Substitutions in a nanobody against a bacterial eL8/eL30/eS12/Gadd45 domain protein

The target is a bacterial ribosomal protein eL8/eL30/eS12/Gadd45 domain-containing protein.

Target sequence: MNEAKIRTLLGLARRARKLAVGASAVEAHLRKQAIYLILLAEDAGANKERKLQNQLTSLQLKCPVIRYANKHDLGEILNHPDVAIIGVLDRHFADGIIMHAHFDGK

Starting nanobody sequence: QVQLVETGGGLVQAGGSLRLSCVASGGTFSRYVMGWFRQAPGKERDFVAGIINSNGNAYYQDSVKGRFTISRDNAKNTVYLQMNSLKPEDTAVYYCKAERLRTDTVREPSEVWGRGTLVTVSS

Computed backbone of the complex, before any changes:
């Protein structure tokens, strides 16, 4: 995982207004089929993970989910207090994050 | 659990081409992110190219862009690496990797590596 490149891509996506931040924004954009990747904080509670799974199943969505960082770190990247869940609203940003999470650095 | 078998390695002259194949068995192919890594002697294993099996979106290390093409065939559960304009610095053992892309409650990343196939590019 190349964390520096992921942080850069998240910063760019935030400035381009291509992030849904928090559970309510993620749910709204899932209903529009506008999310290409979900980032879930490693310390997000099991209830949040279960609720996300139920939403994806109910909407019949195959959106990728990656556990990344913790709520504090995501909050710092996004200049928000404690962020448990992020939706990436742009295909190119999402694909870049997936690449650096899965294929870069090993 | 998925199992990966690479084929297509060999000896080729600089400027030549090879096609590597990675056959995946024992899992749901479309749920994987798959890719190729390479390891030259005395070096760390480096990323080459990756693909999201569900949508076919491909990613490349900068040094191979324009020369290498990754693709997949869902019907054959196979990922390919077409390597053109090969250079001596492309000499390495090439490994196929699969990692399950989570789209549900399963938190268990199932990272699997193939045994590798040797590519030798002579000058």
């Amino acid at each position: 995982m190349n964390e520096a490149k992921i942080r850069t891509l998240l910063g760019l996506a935030r400035r381009a207004r291509k992030l849904a931040v928090g559970a309510s924004a993620v749910e709204a954009h899932l209903r529009k089929q506008a999310i290409y990747l979900i980032l879930l904080a490693e310390d997000a509670g099991a209830n949040k993970e279960r609720k996300l799974q139920n939403q994806l199943t109910s909407l019949q969505l195959k959106c990728p989910v990656i556990r990344y960082a913790n709520k504090h770190d995501l909050g710092e990247i996004l200049n928000h207090p404690d962020v448990a869940i992020i939706g990436v609203l742009d295909r190119h940003f999402a694909d870049g994050i997936i690449m650096h999470a899965h294929f870069d650095g090993k | 659990q998925v199992q990966l078998v690479e084929t297509g390695g060999g000896l080729v002259q600089a400027g030549g081409s090879l096609r590597l194949s990675c056959v995946a068995s024992g899992g749901t192919f479309s749920r994987y992110v798959m890719g190729w890594f390479r390891q030259a002697p005395g070096k760390e294993r480096d990323f080459v190219a990756g693909i999201i099996n569900s949508n076919g979106n491909a990613y490349y290390q900068d040094s191979v862009k324009g020369r290498f093409t990754i693709s997949r065939d869902n019907a054959k559960n196979t990922v390919y690496l077409q390597m053109n304009s090969l250079k001596p610095e492309d000499t390495a053992v090439y490994y196929c990797k699969a990692e399950r892309l989570r789209t549900d409650t399963v938190r268990e990343p199932s990272e699997v590596w193939g045994r590798g196939t040797l590519v030798t590019v002579s000058s």

All structures and binding effects here are computed rather than measured, and experiments would be needed to confirm them.

The first design changes binder Gly50 to Ile in CDR2 and Arg107 to Lys in CDR3. Gly50 grazes target Phe103, while Arg107 forms a salt bridge with target Glu42 and lies against the like-charged target Arg67. This variant is predicted to bind far worse than the starting design, which remains the current lead. No reliable binding arrangement emerges. Ile may crowd a space that glycine leaves open, but the two substitutions cannot be judged separately.

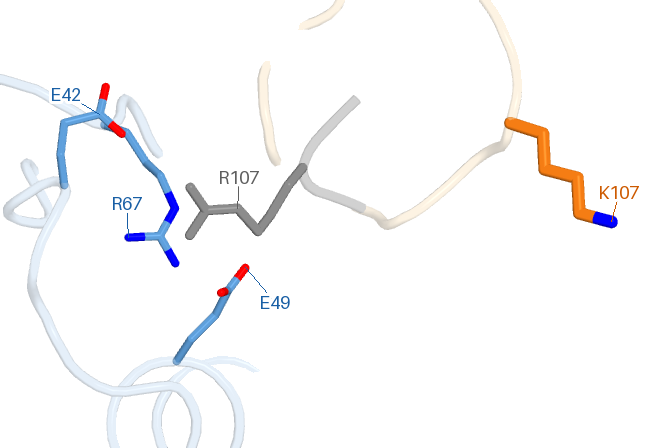
Binder Arg107 to Lys, overlaid on the earlier pose near target Glu42, Glu49 and Arg67, with the old side chain gray, the new one orange and target residues blue. Throughout, dashed lines are the polar contacts of just the one model drawn; the text follows the consensus of the predictions, so the two can differ.

Next is binder Gly35 to Trp in CDR1, at another glycine that lightly contacts target Phe103. The substitution is predicted to render the binder far less potent than the current lead and is dropped. The nanobody can no longer be placed on the target with confidence, plausibly because the large indole takes room that Phe103 needs.

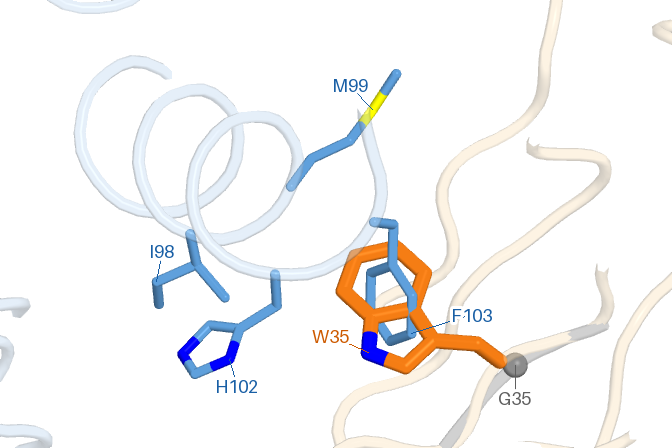
Binder Gly35 to Trp, overlaid on the earlier pose near target Ile98, Met99, His102 and Phe103.

Binder Arg102 to Asn alters a CDR3 residue whose backbone hydrogen-bonds to the backbone of target Val65. Once it is made, the modelled interaction is about as strong as in the current lead, which is kept. Asn102 loses that bond and only brushes target Lys62 through Val65, so neither the arginine nor its bond appears essential in this design.

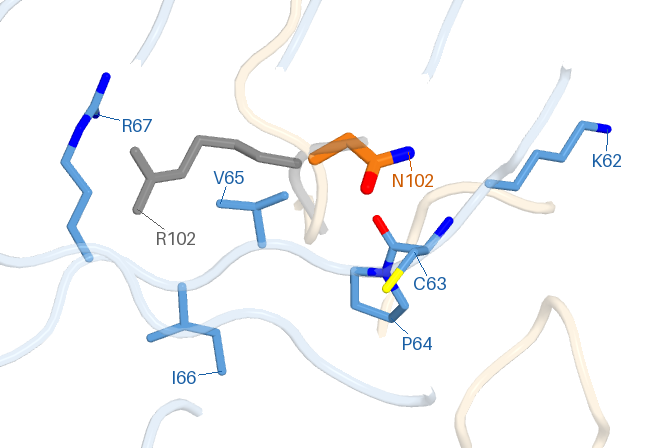
Binder Arg102 to Asn beside the target stretch from Lys62 to Arg67.

Another CDR3 design pairs binder Arg102 to Thr with Val106 to Leu. Arg102 has its backbone bond to target Val65, and Val106 has no consistent contact. In the prediction, the variant performs on par with the current lead and is not adopted. Thr102 only skims Val65, and Leu106 just reaches target Glu49. Binder Leu101 takes over the backbone bond to Val65 and binder Phe47 meets target Gly105, which may offset the lost salt bridge between binder Arg107 and target Glu42.

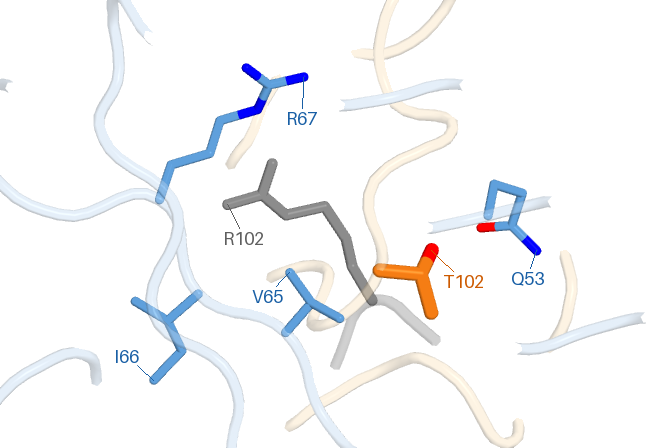
Binder Arg102 to Thr with target Gln53, Val65, Ile66 and Arg67.

Binder Gly35 to Tyr comes together with Ile52 to Arg in CDR2. Gly35 sits at the edge of target Phe103, and Ile52 rests against target Ile98. With this pair, the predicted association deteriorates sharply, and the current lead stays. No dependable pose is found. Crowding at position 35 would fit the earlier Trp result, though a charge beside the nonpolar Ile98 could also be responsible.

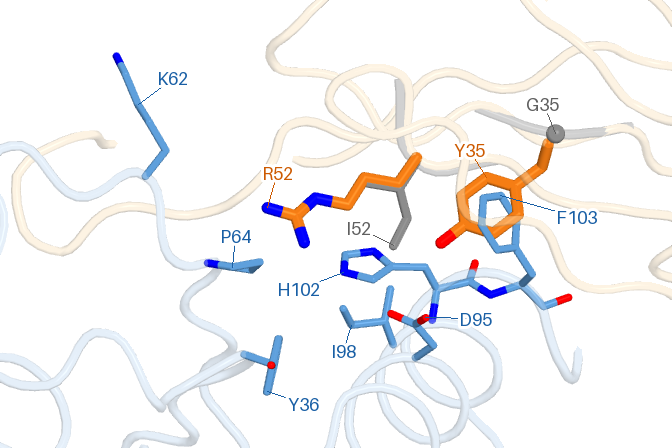
Binder Ile52 to Arg and Gly35 to Tyr, overlaid on the earlier pose among target residues including Pro64, Asp95, Ile98 and Phe103.

The next design changes binder Asn57 to Ser in CDR2 and Arg102 to His. Asn57 contacts and hydrogen-bonds to target Asp95, and Arg102 pairs with the backbone of target Val65. This variant is predicted to bind far better and becomes the current lead. Both new residues keep those bonds. Elsewhere, binder Ile52 gains contact with target Asp95, binder Tyr59 with target His100, and binder Leu101 with target Ile66. The shorter serine may let CDR2 settle closer to the target helix, although neither substitution is tested alone.

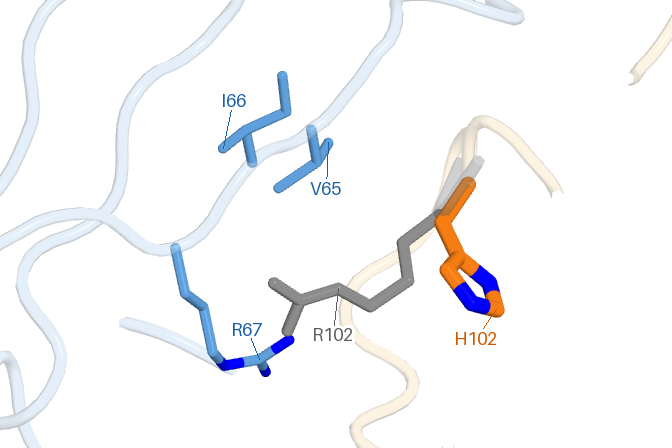
Binder Arg102 to His with target Val65, Ile66 and Arg67.

Binder Leu101 to Arg replaces a CDR3 side chain nestled among target Pro64, Ile66 and Ile98. It renders the binder far less potent in the prediction and is discarded. The variant has no trustworthy docked position, probably because this nonpolar patch offers nothing to compensate for burying a charge.

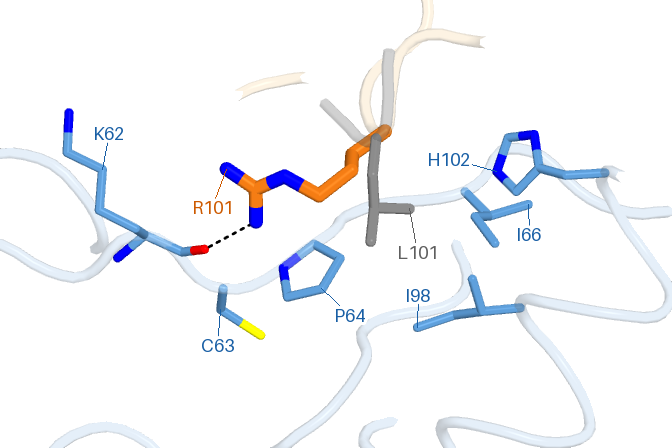
Binder Leu101 to Arg with target residues including Lys62, Pro64, Ile66 and Ile98.

Binder Ile51 to Leu in CDR2 is combined with Thr105 to Phe in CDR3. Ile51 has marginal contact with target Met99 and Phe103. Thr105 lies against target Leu52, and its backbone hydrogen-bonds to target Gln53 and Arg67. Once both are made, the computed interaction is weaker than in the current lead, so neither is kept. Leu51 behaves like the old residue. Phe105 spreads over target Leu40, Leu52, Gln53, Leu56, Val65 and Arg67 but loses the bond to Gln53. The wider contact does not explain the decline, which could stem from either substitution.

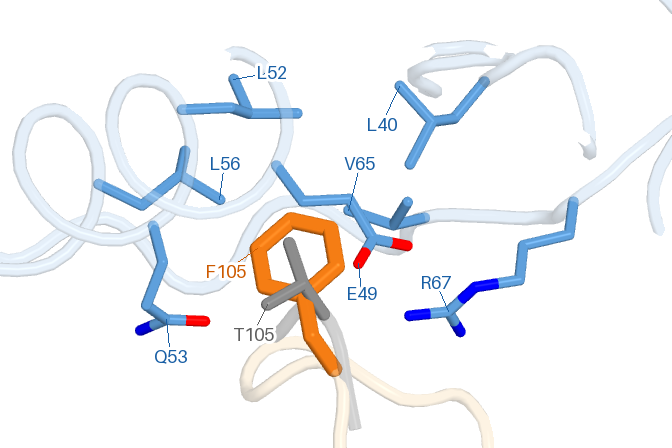
Binder Thr105 to Phe with target residues including Leu40, Leu52, Gln53, Leu56 and Arg67.

Binder Thr103 to Asp changes a CDR3 residue that leans on target Lys62 and Cys63. The variant is predicted to perform worse than the current lead and is set aside. Asp103 forms no salt bridge with Lys62, leaves both former partners and only grazes target Arg67. Threonine's fit against this target loop seems to matter more than a complementary charge.

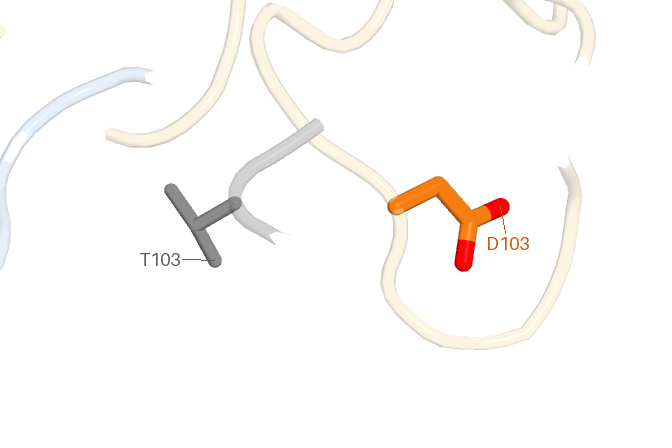
Binder Thr103 to Asp, with the old binder overlaid on the new pose and no target residue near enough to be drawn.

Binder Ile52 to Trp enlarges a side chain that now touches target Asp95, Ile98 and Met99. With it, the modelled association falls far below that of the current lead, and Ile stays. Trp52 contacts target Pro64 and Ile98 in a shifted pose. Binder Lys97 loses its hydrogen bond to the backbone of target His102, and binder Leu101 and Thr103 leave target Ile98 and Lys62, respectively. The ring is probably too bulky to sit where Ile does.

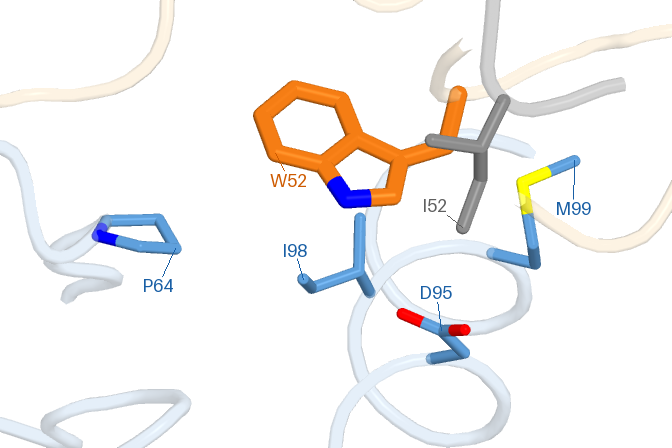
Binder Ile52 to Trp with target Pro64, Asp95, Ile98 and Met99.

In CDR3, binder Glu99 to Asp is paired with His102 to Arg, which restores the starting residue. Glu99 touches and hydrogen-bonds to target His102, while the binder's own His102 pairs with the backbone of target Val65. This variant is expected to bind better and becomes the current lead, carrying Ser57, Asp99 and Arg102. The contacts at both positions are unchanged, so they do not explain the gain. A histidine at binder position 102 is evidently not required to stay ahead of the starting design.

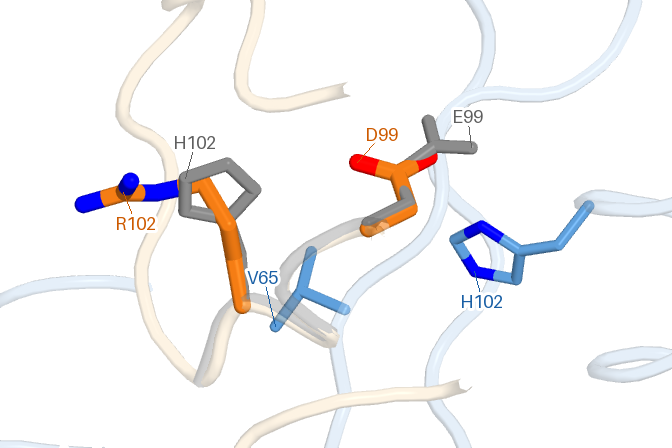
Binder His102 to Arg and Glu99 to Asp with target Val65 and His102.

Binder Arg102 to Ile again changes the backbone partner of target Val65. It is predicted to render the binder far less potent than the current lead, so Arg remains. Ile102 makes no lasting contact, and binder Ser57, Tyr59 and Thr103 lose their packing against target Asp95, His100 and Lys62, respectively. Since Asn, Thr and His are tolerated in earlier designs, the position may prefer a polar side chain. Branching alone is an unlikely cause, as Thr is branched too.

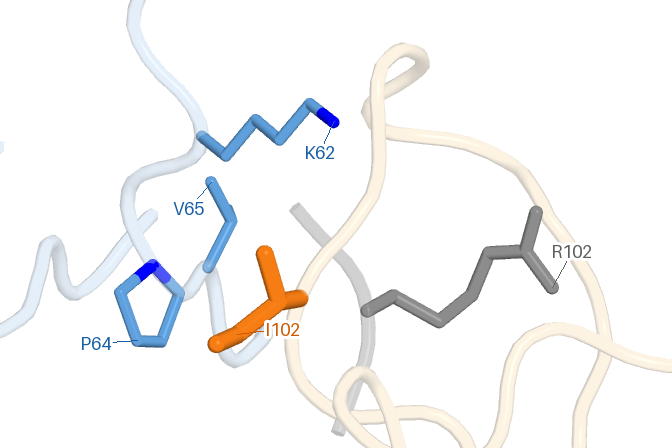
Binder Arg102 to Ile with target Lys62, Pro64 and Val65.

A CDR2 design changes binder Gly50 to Tyr and Ser57 to His. Gly50 lightly contacts target Met99 and Phe103, and Ser57 hydrogen-bonds to target Asp95. Once these are made, the predicted interaction is severely undermined, and the current lead stands. Tyr50 bonds to the backbone of Asp95 and presses against target Ile98, Met99 and Phe103, while His57 keeps a bond to Asp95 and reaches target Arg91. The pose shifts, however, and binder Ile52 trades Asp95 and Met99 for target Pro64, while binder Asn55 loses its bond to Asp95. The larger residues seem to make their contacts by displacing their neighbors.

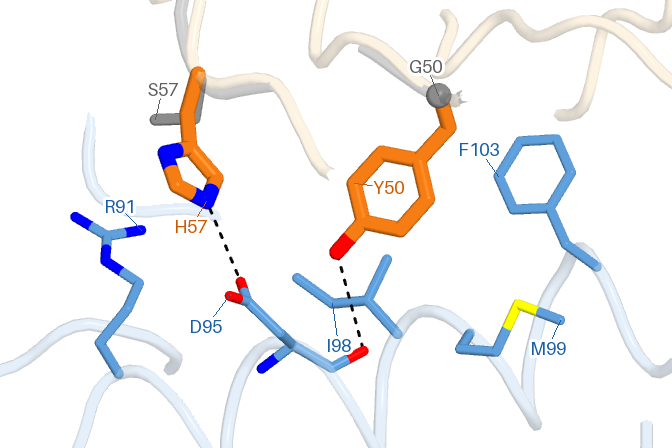
Binder Gly50 to Tyr and Ser57 to His, with the old binder overlaid on the new pose near target Arg91, Asp95, Ile98, Met99 and Phe103.

Binder Asp104 to Val alters a CDR3 residue in faint contact with target Gln53 and Val65. The variant is predicted to perform better than the current lead and replaces it. Val104 sits against target Leu52, Gln53 and Leu56, and its backbone hydrogen-bonds to target Arg67. Binder Val33 gains target Met99, and binder Arg102 gains target Ile66 and a hydrogen bond to target His102. Some contacts go, including the bond from binder Lys97 to that histidine's backbone. A small hydrophobic group probably suits this leucine-bearing helix face better than a carboxylate.

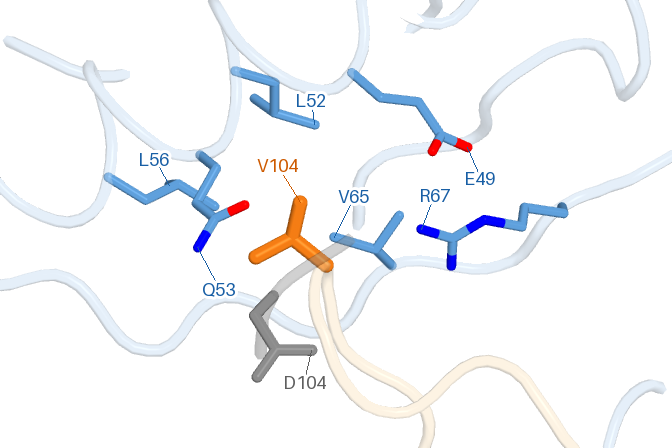
Binder Asp104 to Val with target residues including Leu52, Gln53, Leu56 and Arg67.

Binder Asp99 to Thr and Val104 to Thr follow together. Asp99 now only brushes target His102, and Val104 covers target Leu52, Gln53 and Leu56. With this pair, the computed association deteriorates greatly, and the current lead is retained. Thr99 rests against that histidine, but Thr104 keeps only Gln53, losing the leucines and the backbone bond to target Arg67. Thr resembles Val with a hydroxyl in place of a methyl, so the result fits a nonpolar preference at position 104, though losing the charge at 99 may contribute.

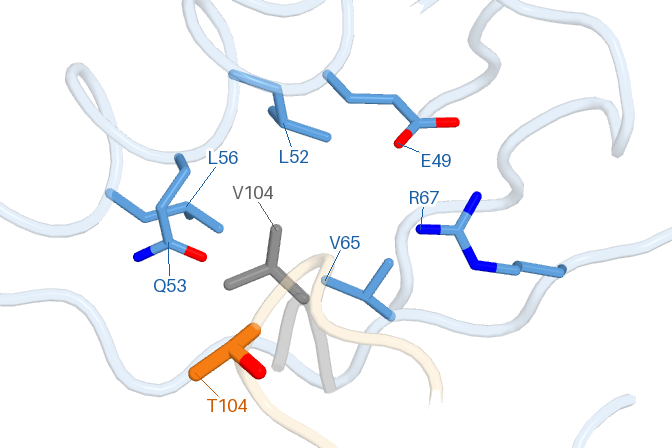
Binder Val104 to Thr with target residues including Leu52, Gln53, Leu56 and Arg67.

Binder Arg107 to Tyr replaces a residue that now forms a salt bridge with target Glu49 while lying against target Arg67. This variant is predicted to bind worse than the current lead and is not carried forward. Tyr107 finds no stable partner, and binder Arg102 loses its bond to target His102. The salt bridge and packing appear to outweigh any repulsion from Arg67.

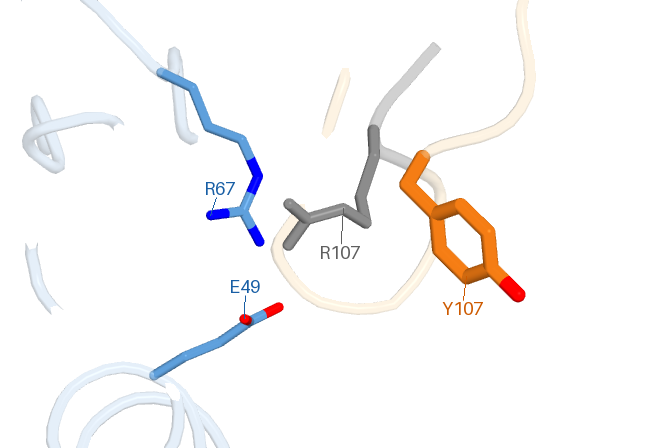
Binder Arg107 to Tyr with target Glu49 and Arg67.

Binder Met34 to Trp in CDR1 is paired with Val106 to Trp. The old residues only skim target Phe103 and Arg67, respectively. The pair renders the binder far less potent in the model, leaving the current lead in place. Trp34 still only skims Phe103, and Trp106 has no persistent contact. Despite some gains elsewhere, binder Phe47 loses target Gly105, and binder Arg102 loses target Ile66 and its bond to target His102. Position 34 usually points into a nanobody's core, so bulk there may distort the loops, but its effect is not isolated.

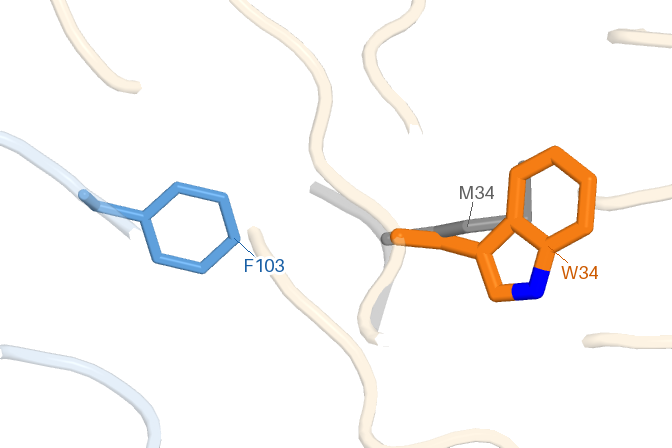
Binder Met34 to Trp with target Phe103.

The next design changes binder Gly50 to Lys and Leu101 to Ile. Gly50 borders target Met99 and Phe103, and Leu101 rests on target Pro64. Once both are made, the predicted interaction is weakened relative to the current lead, which stays. Lys50 lies along Met99 and Phe103 and hydrogen-bonds to the backbones of target Met99 and His102, while Ile101 touches Pro64 and target Ile98. Binder Val33, Phe47 and Ile52 lose target Met99, Phe103 and Asp95, respectively. A side chain at position 50 may again displace its neighbors, though Ile101 could share the cost.

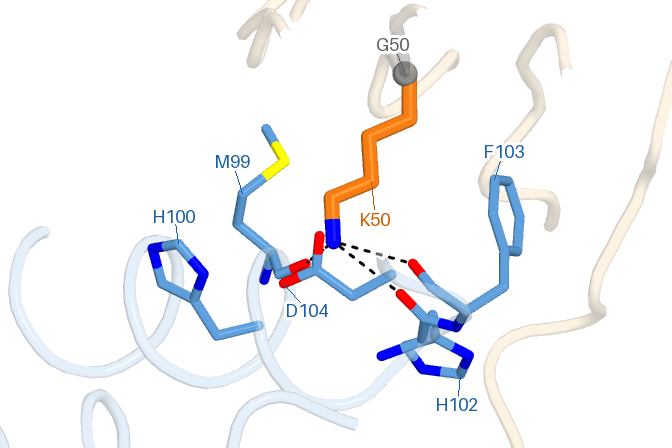
Binder Gly50 to Lys, with the old binder overlaid on the new pose near target Met99, His100, His102, Phe103 and Asp104.

Binder Ile52 to Thr puts a smaller, polar residue where Ile meets target Asp95, Ile98 and Met99. The variant is predicted to perform far worse than the current lead and is dropped. Thr52 retains only Asp95. New hydrogen bonds from binder Ser54 to Asp95 and from binder Tyr59 to the backbone of target Gly96 apparently cannot replace the lost hydrophobic contact. Together with the Trp and Arg designs, this suggests that position 52 needs a medium-sized nonpolar side chain.

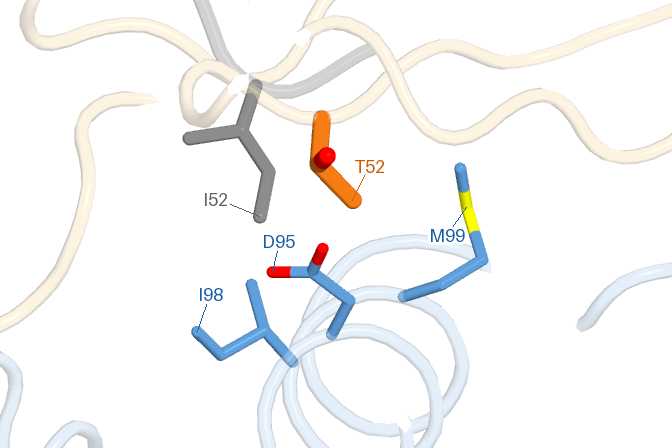
Binder Ile52 to Thr with target Asp95, Ile98 and Met99.

The best design overall carries binder Asn57 to Ser, Glu99 to Asp and Asp104 to Val. It is predicted to bind far better than the starting nanobody, and its interface is modelled with confidence.

Final sequence: QVQLVETGGGLVQAGGSLRLSCVASGGTFSRYVMGWFRQAPGKERDFVAGIINSNGSAYYQDSVKGRFTISRDNAKNTVYLQMNSLKPEDTAVYYCKADRLRTVTVREPSEVWGRGTLVTVSS

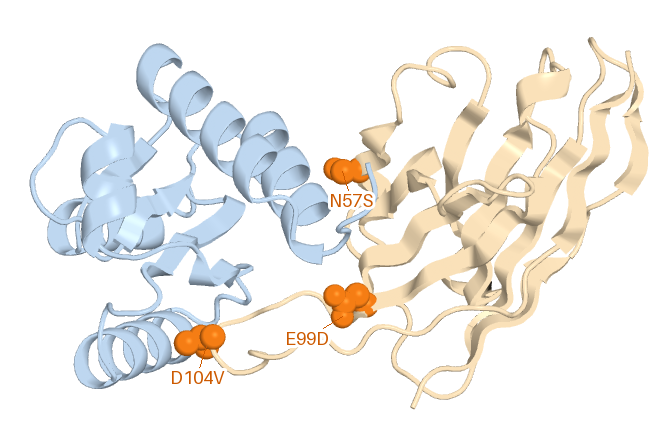
The whole final complex, with the target pale blue, the binder pale orange and the side chains that differ from the start shown as orange spheres.

Along the target helix bearing Asp95, Ile98 and Met99, the predictions favor a close fit from binder Ile52, with a small hydrogen-bonding residue at 57. Binder Val33, Phe37, Phe47 and Lys97 surround target Phe103, and binder Tyr59 covers target Met99 and His100. Binder Ser57 and Asp99 belong to the favored combination, though each enters with a second substitution. In CDR3, the predictions favor nonpolar Leu101 against target Pro64, a polar residue at 102 whose backbone pairs with target Val65, Thr at 103, a small hydrophobic residue at 104 against target Leu52 and Leu56, and Arg107 within reach of target Glu49.

The predictions argue against larger residues in place of binder Gly35 and Gly50, bulky or polar residues at 52, Arg at 101, Ile at 102, Asp at 103 and Tyr at 107. Large side chains that add contacts are no advantage in these designs, and the predictions favor modest substitutions that keep the existing pose.